# Editing a nanobody against a Leptolyngbyaceae DOMON domain

Target, a DOMON domain from Leptolyngbyaceae: MIPFALTSLASAATFALKPFEATSETTDLALTATVVQDNNILSLSYLLTGDLSKVVIPKIGEAAQREDRLWEKTCFEFFIKMGTGRSAAYWEFNLSPNGGWNVFSLPGYRQKLKEERAFLQLPFSTQVSPETLRLEISVDIGVLRQQALVGRGQPLHMGVSAVILLLPHQESFWAIAHPAAQADFHHPDSFVITLAEITPSTS

Starting nanobody, numbered sequentially along the chain: QVQLVESGGGLVQAGGSLRLSCAASGFTIRLGYAAWYRQAPGKEREWVAAITGIFGSTKYADSVKGRFTISRDNAKNTVYLQMNSLKPEDTAVYYCYVATNREYWGQGTQVTVSA

All structures and outcomes here were computed rather than measured, with each effect judged by comparing predicted interfaces.

## Step 1: N101M

The nanobody's Asn101, in CDR3, packed against the target's Phe119 and Asp140 and hydrogen-bonded to the backbones of Leu120 and Asp140. With methionine there, the modelled interaction got weaker, and the binder could not be placed reliably. Methionine is longer and lacks asparagine's amide, so it probably suited this polar backbone poorly.

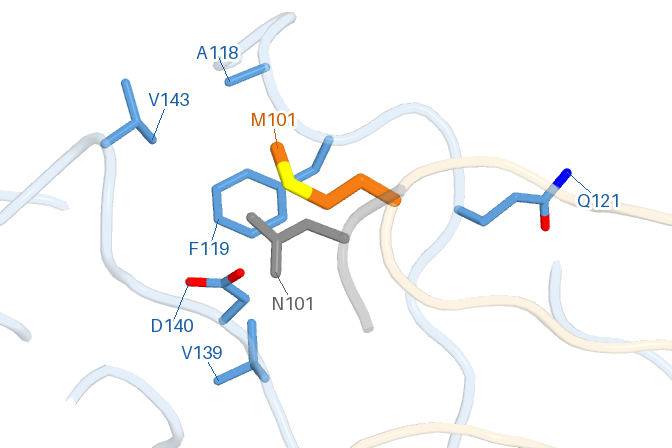
N101M near the target's Phe119 and Asp140, with the old side chain gray, the new one orange and target residues blue. Here and below, any dashes link polar atoms that lie close in one sampled model; only those that persist from model to model count as bonds in the text.

## Step 2: Y33W/F55G

Tyr33 in CDR1 rested on the target's Pro123, while Phe55 in CDR2 lay across target strand residues Thr34, Val36, Ser43, Leu44, Ser45 and Glu136. Changing both weakened the modelled interaction and left the pose uncertain. Glycine cannot cover that broad patch, though the bulkier tryptophan may also have contributed.

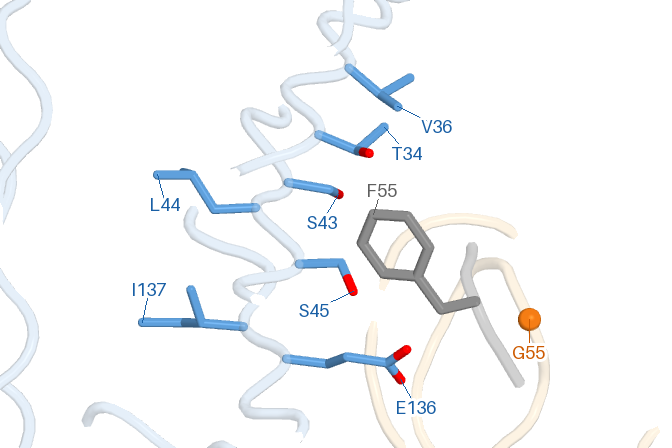
F55G, overlaid on the earlier pose, near the target's Val36, Ser43 and Glu136.

## Step 3: R30A/F55P

Arg30 in CDR1 formed a salt bridge with the target's Asp38, and Phe55 covered the strand patch. The modelled interaction became much weaker, with no dependable pose. Losing the charge, losing the aromatic ring or constraining the loop with proline could each have been responsible.

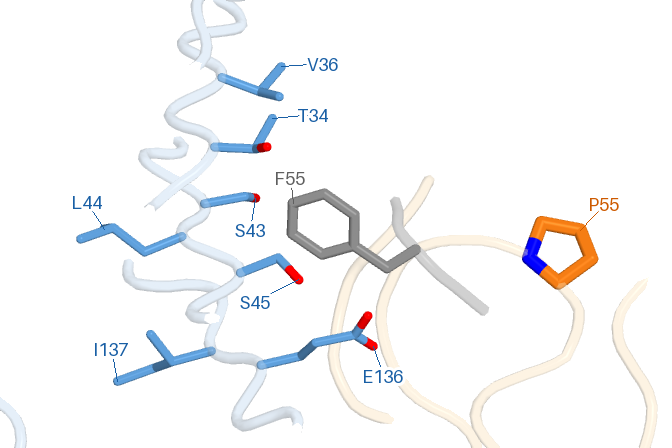
F55P, overlaid on the earlier pose, near the target's Thr34, Val36 and Ser45.

## Step 4: R30G/S57G

These edits removed the side chains of Arg30, the partner of the target's Asp38, and Ser57, which hydrogen-bonded to the target's Glu136. The result was a weaker modelled interaction and an uncertain placement. Glycine can replace neither polar contact, and it may have loosened both loops.

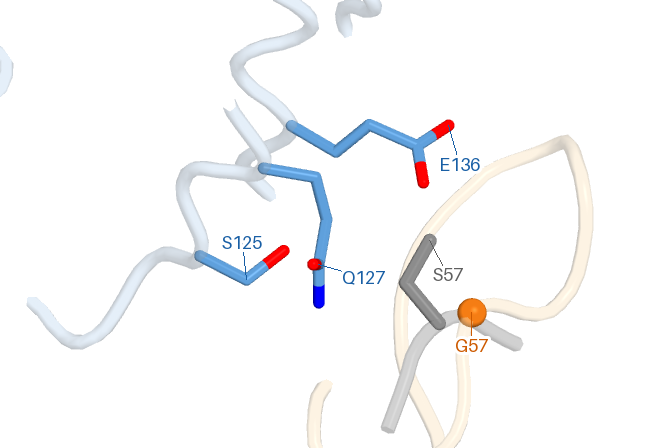
S57G beside the target's Ser125, Gln127 and Glu136.

## Step 5: F55L/T100A

Phe55 sat on the strand patch, and Thr100 in CDR3 touched the target's Val139 and Asp140. Shrinking both made the modelled interaction far weaker, and no convincing pose emerged. Reduced packing was a plausible cause, but the two edits' shares could not be separated.

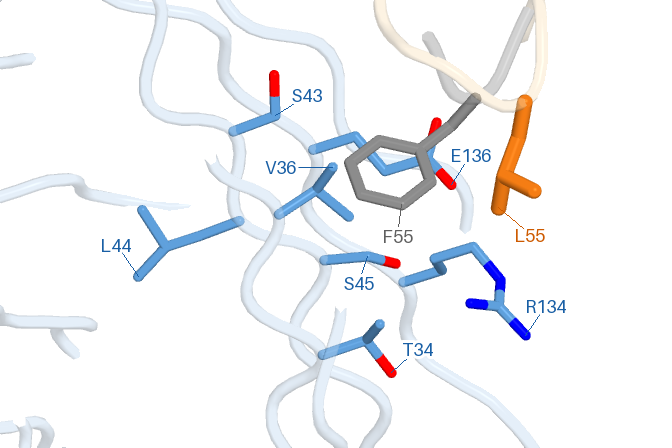
F55L, overlaid on the earlier pose, near the target's Val36, Ser43 and Glu136.

## Step 6: E103Y

Glu103 in CDR3 packed against the target's Gln121 and hydrogen-bonded to it. Tyrosine weakened the modelled interaction, leaving the binding pose unresolved. Its large ring may have fitted poorly beside the glutamine.

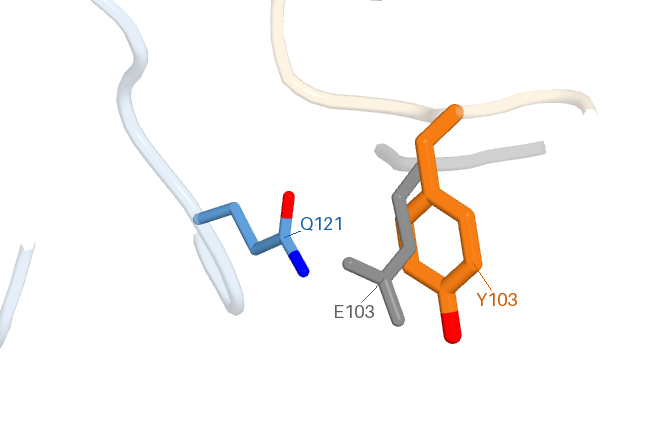
E103Y next to the target's Gln121.

## Step 7: K59Y

Lys59 in CDR2 donated a hydrogen bond to the backbone of the target's Gly61. With tyrosine, the modelled interaction got stronger, and this became the best design so far.

Tyr59 packed along the target's Ser125, Thr126 and Gln127 and hydrogen-bonded to Glu136. In this setting, that apparently outweighed losing both the Gly61 contact and a backbone hydrogen bond from the binder's Thr58 to Gln127.

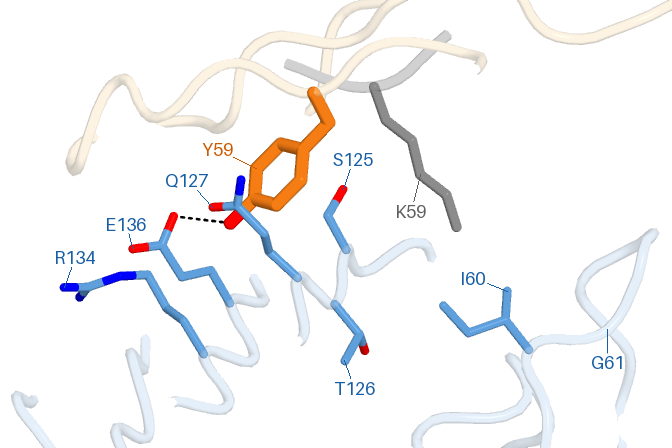
K59Y among the target's Gly61, Ser125, Thr126, Gln127 and Glu136.

## Step 8: L31Y/T100L

In the K59Y design, Leu31 in CDR1 packed on the target's Asp38 and Ile41, while Thr100 only grazed its surroundings, including Ile41, Ser138 and Asp140. The modelled interaction grew much stronger, and both edits were carried forward.

Tyr31 kept the packing and hydrogen-bonded to Asp38 and, through its backbone, Ser138. Leu100 settled against the target's Ser138, Val139 and Asp140, probably filling space that threonine had left open. Elsewhere, the binder's Ile54 reached Ser43 and its Tyr97 reached Pro123, while Glu103 lost its hydrogen bond to Gln121. This step alone could not apportion the credit.

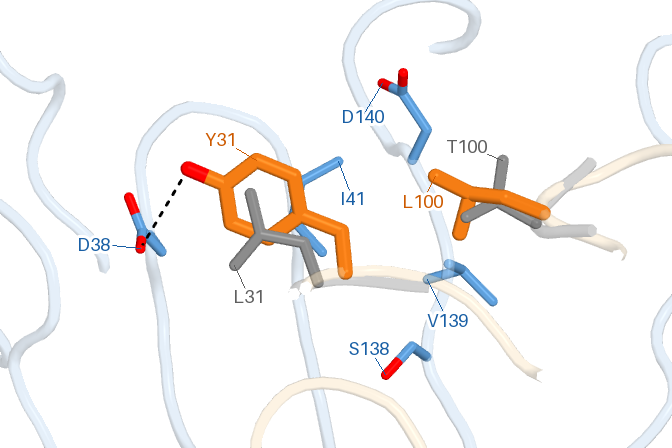
L31Y and T100L with the target's Asp38, Ile41, Ser138, Val139 and Asp140.

## Step 9: Y59N/E103T

Tyr59 lay along the target's Ser125 to Gln127 and bonded to Glu136, and Glu103 packed on Gln121. Replacing both left the modelled interaction about the same, so neither edit was kept.

Asn59 hydrogen-bonded to the target's Glu62 and Thr126 backbone, and Thr103 still touched Gln121. The binder's Tyr33 gained a bond to Glu62 and Thr58 regained its bond to Gln127, but Ile54 left Val36 and Tyr97 left Pro123. New polar contacts seemed to balance lost packing.

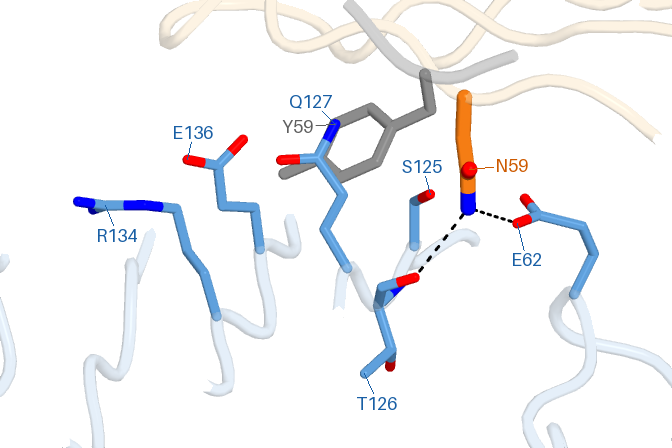
Y59N near the target's Glu62, Thr126 and Glu136.

## Step 10: Y31L/Y59K

These edits restored two starting residues, removing Tyr31 from the target's Asp38 and Ile41, and Tyr59 from Ser125 to Gln127 and Glu136. The modelled interaction strengthened, giving a new best design so far.

Leu31 kept the packing and the backbone bond to Ser138. Lys59 now hydrogen-bonded to the target's Thr126 backbone and packed on Gln127. The binder's Thr58 recovered its Gln127 bond, and Thr52 packed on Glu136. A snugger CDR2 may have helped, though the contacts did not clearly explain why lysine now served. Only T100L remained, so the gain over the start belonged to that edit.

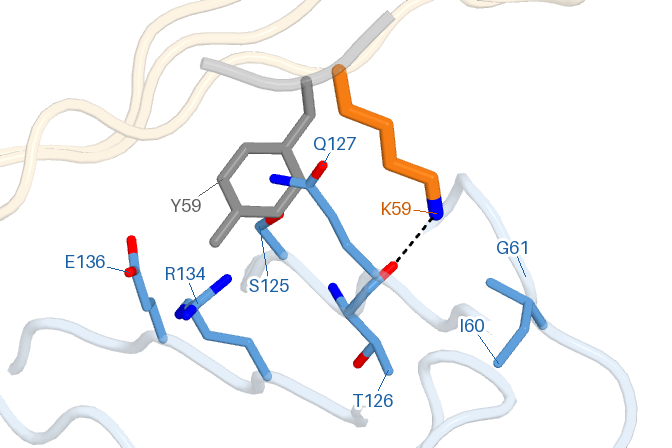
Y59K beside the target's Thr126, Gln127 and Glu136.

## Step 11: Y33E

Tyr33 now packed on both Pro123 and Phe124 of the target. Glutamate made the modelled interaction far weaker, with no trustworthy pose. It likely gave up ring packing while bringing a negative charge near the target's Glu62.

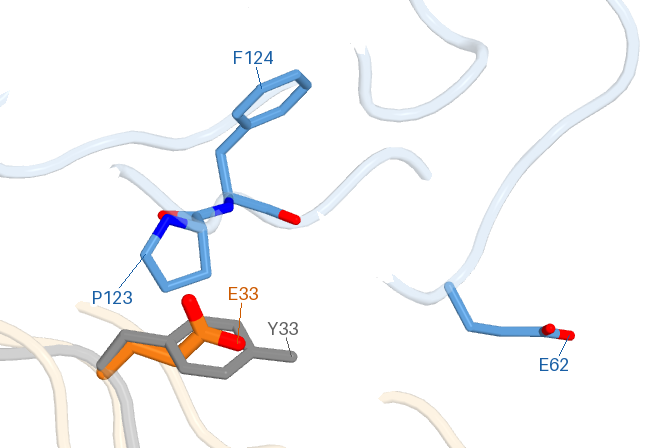
Y33E, overlaid on the earlier pose, near the target's Glu62, Pro123 and Phe124.

## Step 12: Y97D

The binder's Tyr97 also leaned on the target's Pro123. With aspartate, the modelled interaction weakened sharply and the placement became unreliable. Aromatic rings pack well against proline, and a short, charged side chain was probably a poor substitute.

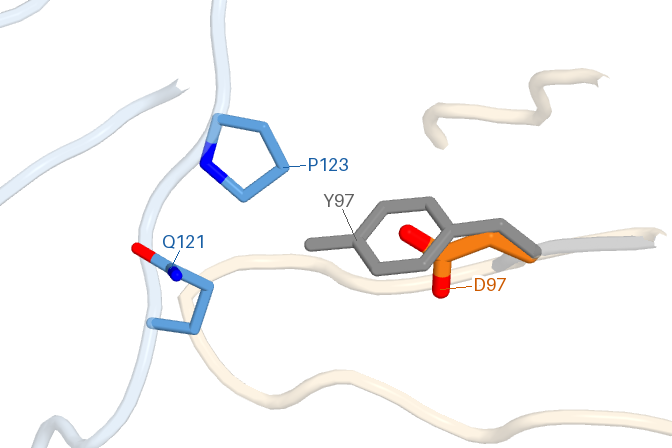
Y97D, overlaid on the earlier pose, near the target's Gln121 and Pro123.

## Step 13: L100S/N101G

Leu100 packed on the target's Ile41 and Ser138 to Asp140. Asn101 touched Phe119 and bonded to the backbones of Leu120, Gln121 and Asp140. A much weaker modelled interaction followed, without a settled pose. Together the edits presumably stripped CDR3 of nonpolar bulk and a polar anchor.

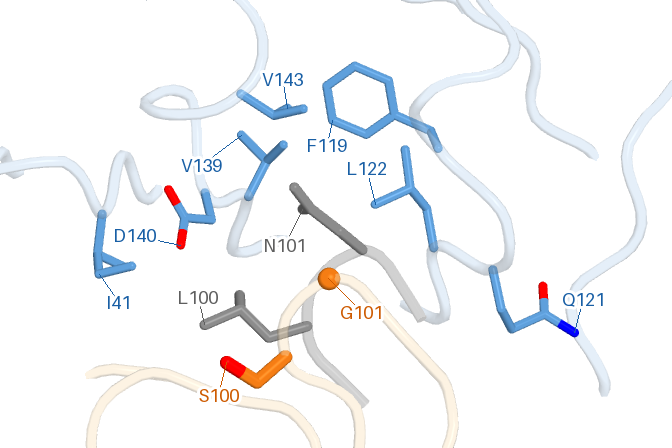
L100S and N101G, overlaid on the earlier pose, near the target's Ile41, Phe119, Val139 and Asp140.

## Step 14: L31F/F55L

Leu31 touched the target's Asp38, Ile41 and Ser138, and Phe55 still covered the strand patch. Swapping their side chains greatly weakened the modelled interaction and left the pose in doubt. Position 31 had already accommodated a tyrosine ring, so suspicion fell more on F55L, although it was never tested alone.

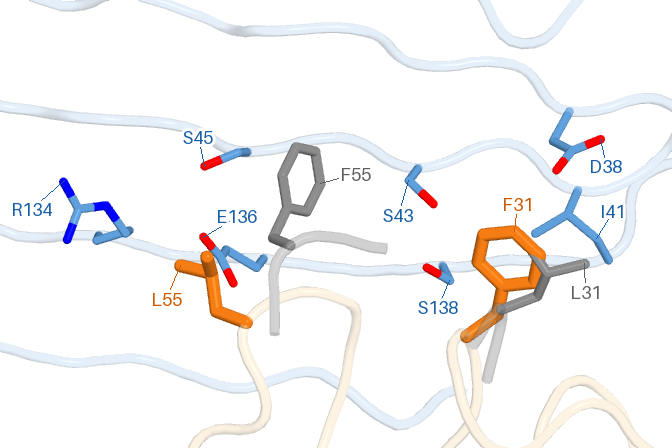
L31F and F55L near the target's Asp38, Ile41, Ser43 and Glu136.

## Step 15: A99F/L100S

Ala99 in CDR3 sat against the target's Pro123, and Leu100 against Ile41 and Ser138 to Asp140. The modelled interaction was far weaker, and no reliable pose was found. Phenylalanine may have crowded the proline, serine may have left a gap, or both.

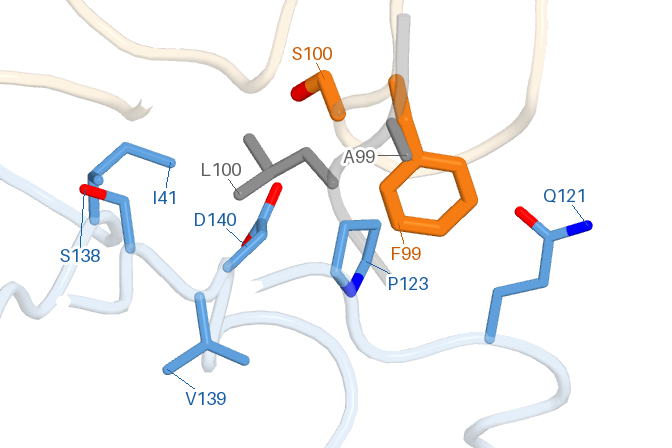
A99F and L100S, overlaid on the earlier pose, near the target's Ile41, Pro123 and Val139.

## The resulting design

The best design overall came from step 10 and differed from the start only by T100L. Its modelled interaction was far stronger, and its interface was confidently predicted.

Final sequence: QVQLVESGGGLVQAGGSLRLSCAASGFTIRLGYAAWYRQAPGKEREWVAAITGIFGSTKYADSVKGRFTISRDNAKNTVYLQMNSLKPEDTAVYYCYVALNREYWGQGTQVTVSA

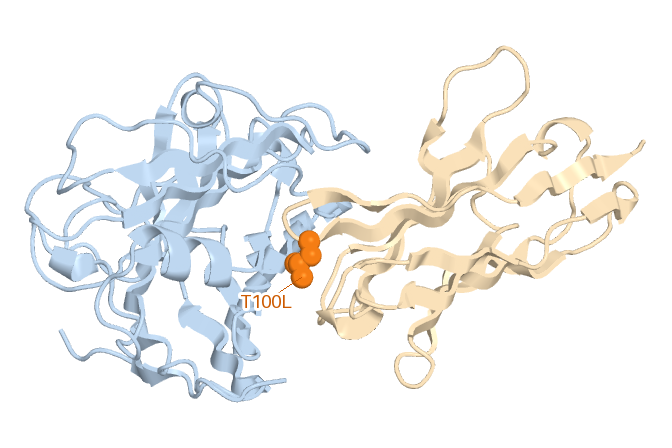
The final complex, with the target pale blue, the binder pale orange and the changed side chain as orange spheres.

## What this target wants from a binder

The predictions favor a nonpolar leucine at binder position 100, against the target's Ile41 and Ser138 to Asp140, and asparagine at 101 to hydrogen-bond with the target's backbone. They also favor tyrosines at 33 and 97, around the target's Pro123.

Evidence from paired edits is less direct. It supports Phe55 across the strands, Arg30 opposite Asp38, Ser57 by Glu136, a small residue at 99, and Leu31 together with Lys59, although position 59 accepted varied side chains.

The predictions argue against acidic residues at 33 or 97, methionine at 101 and tyrosine at 103. Shrinking position 55 or 100 also looks risky, since every variant that did so had a weaker modelled interaction.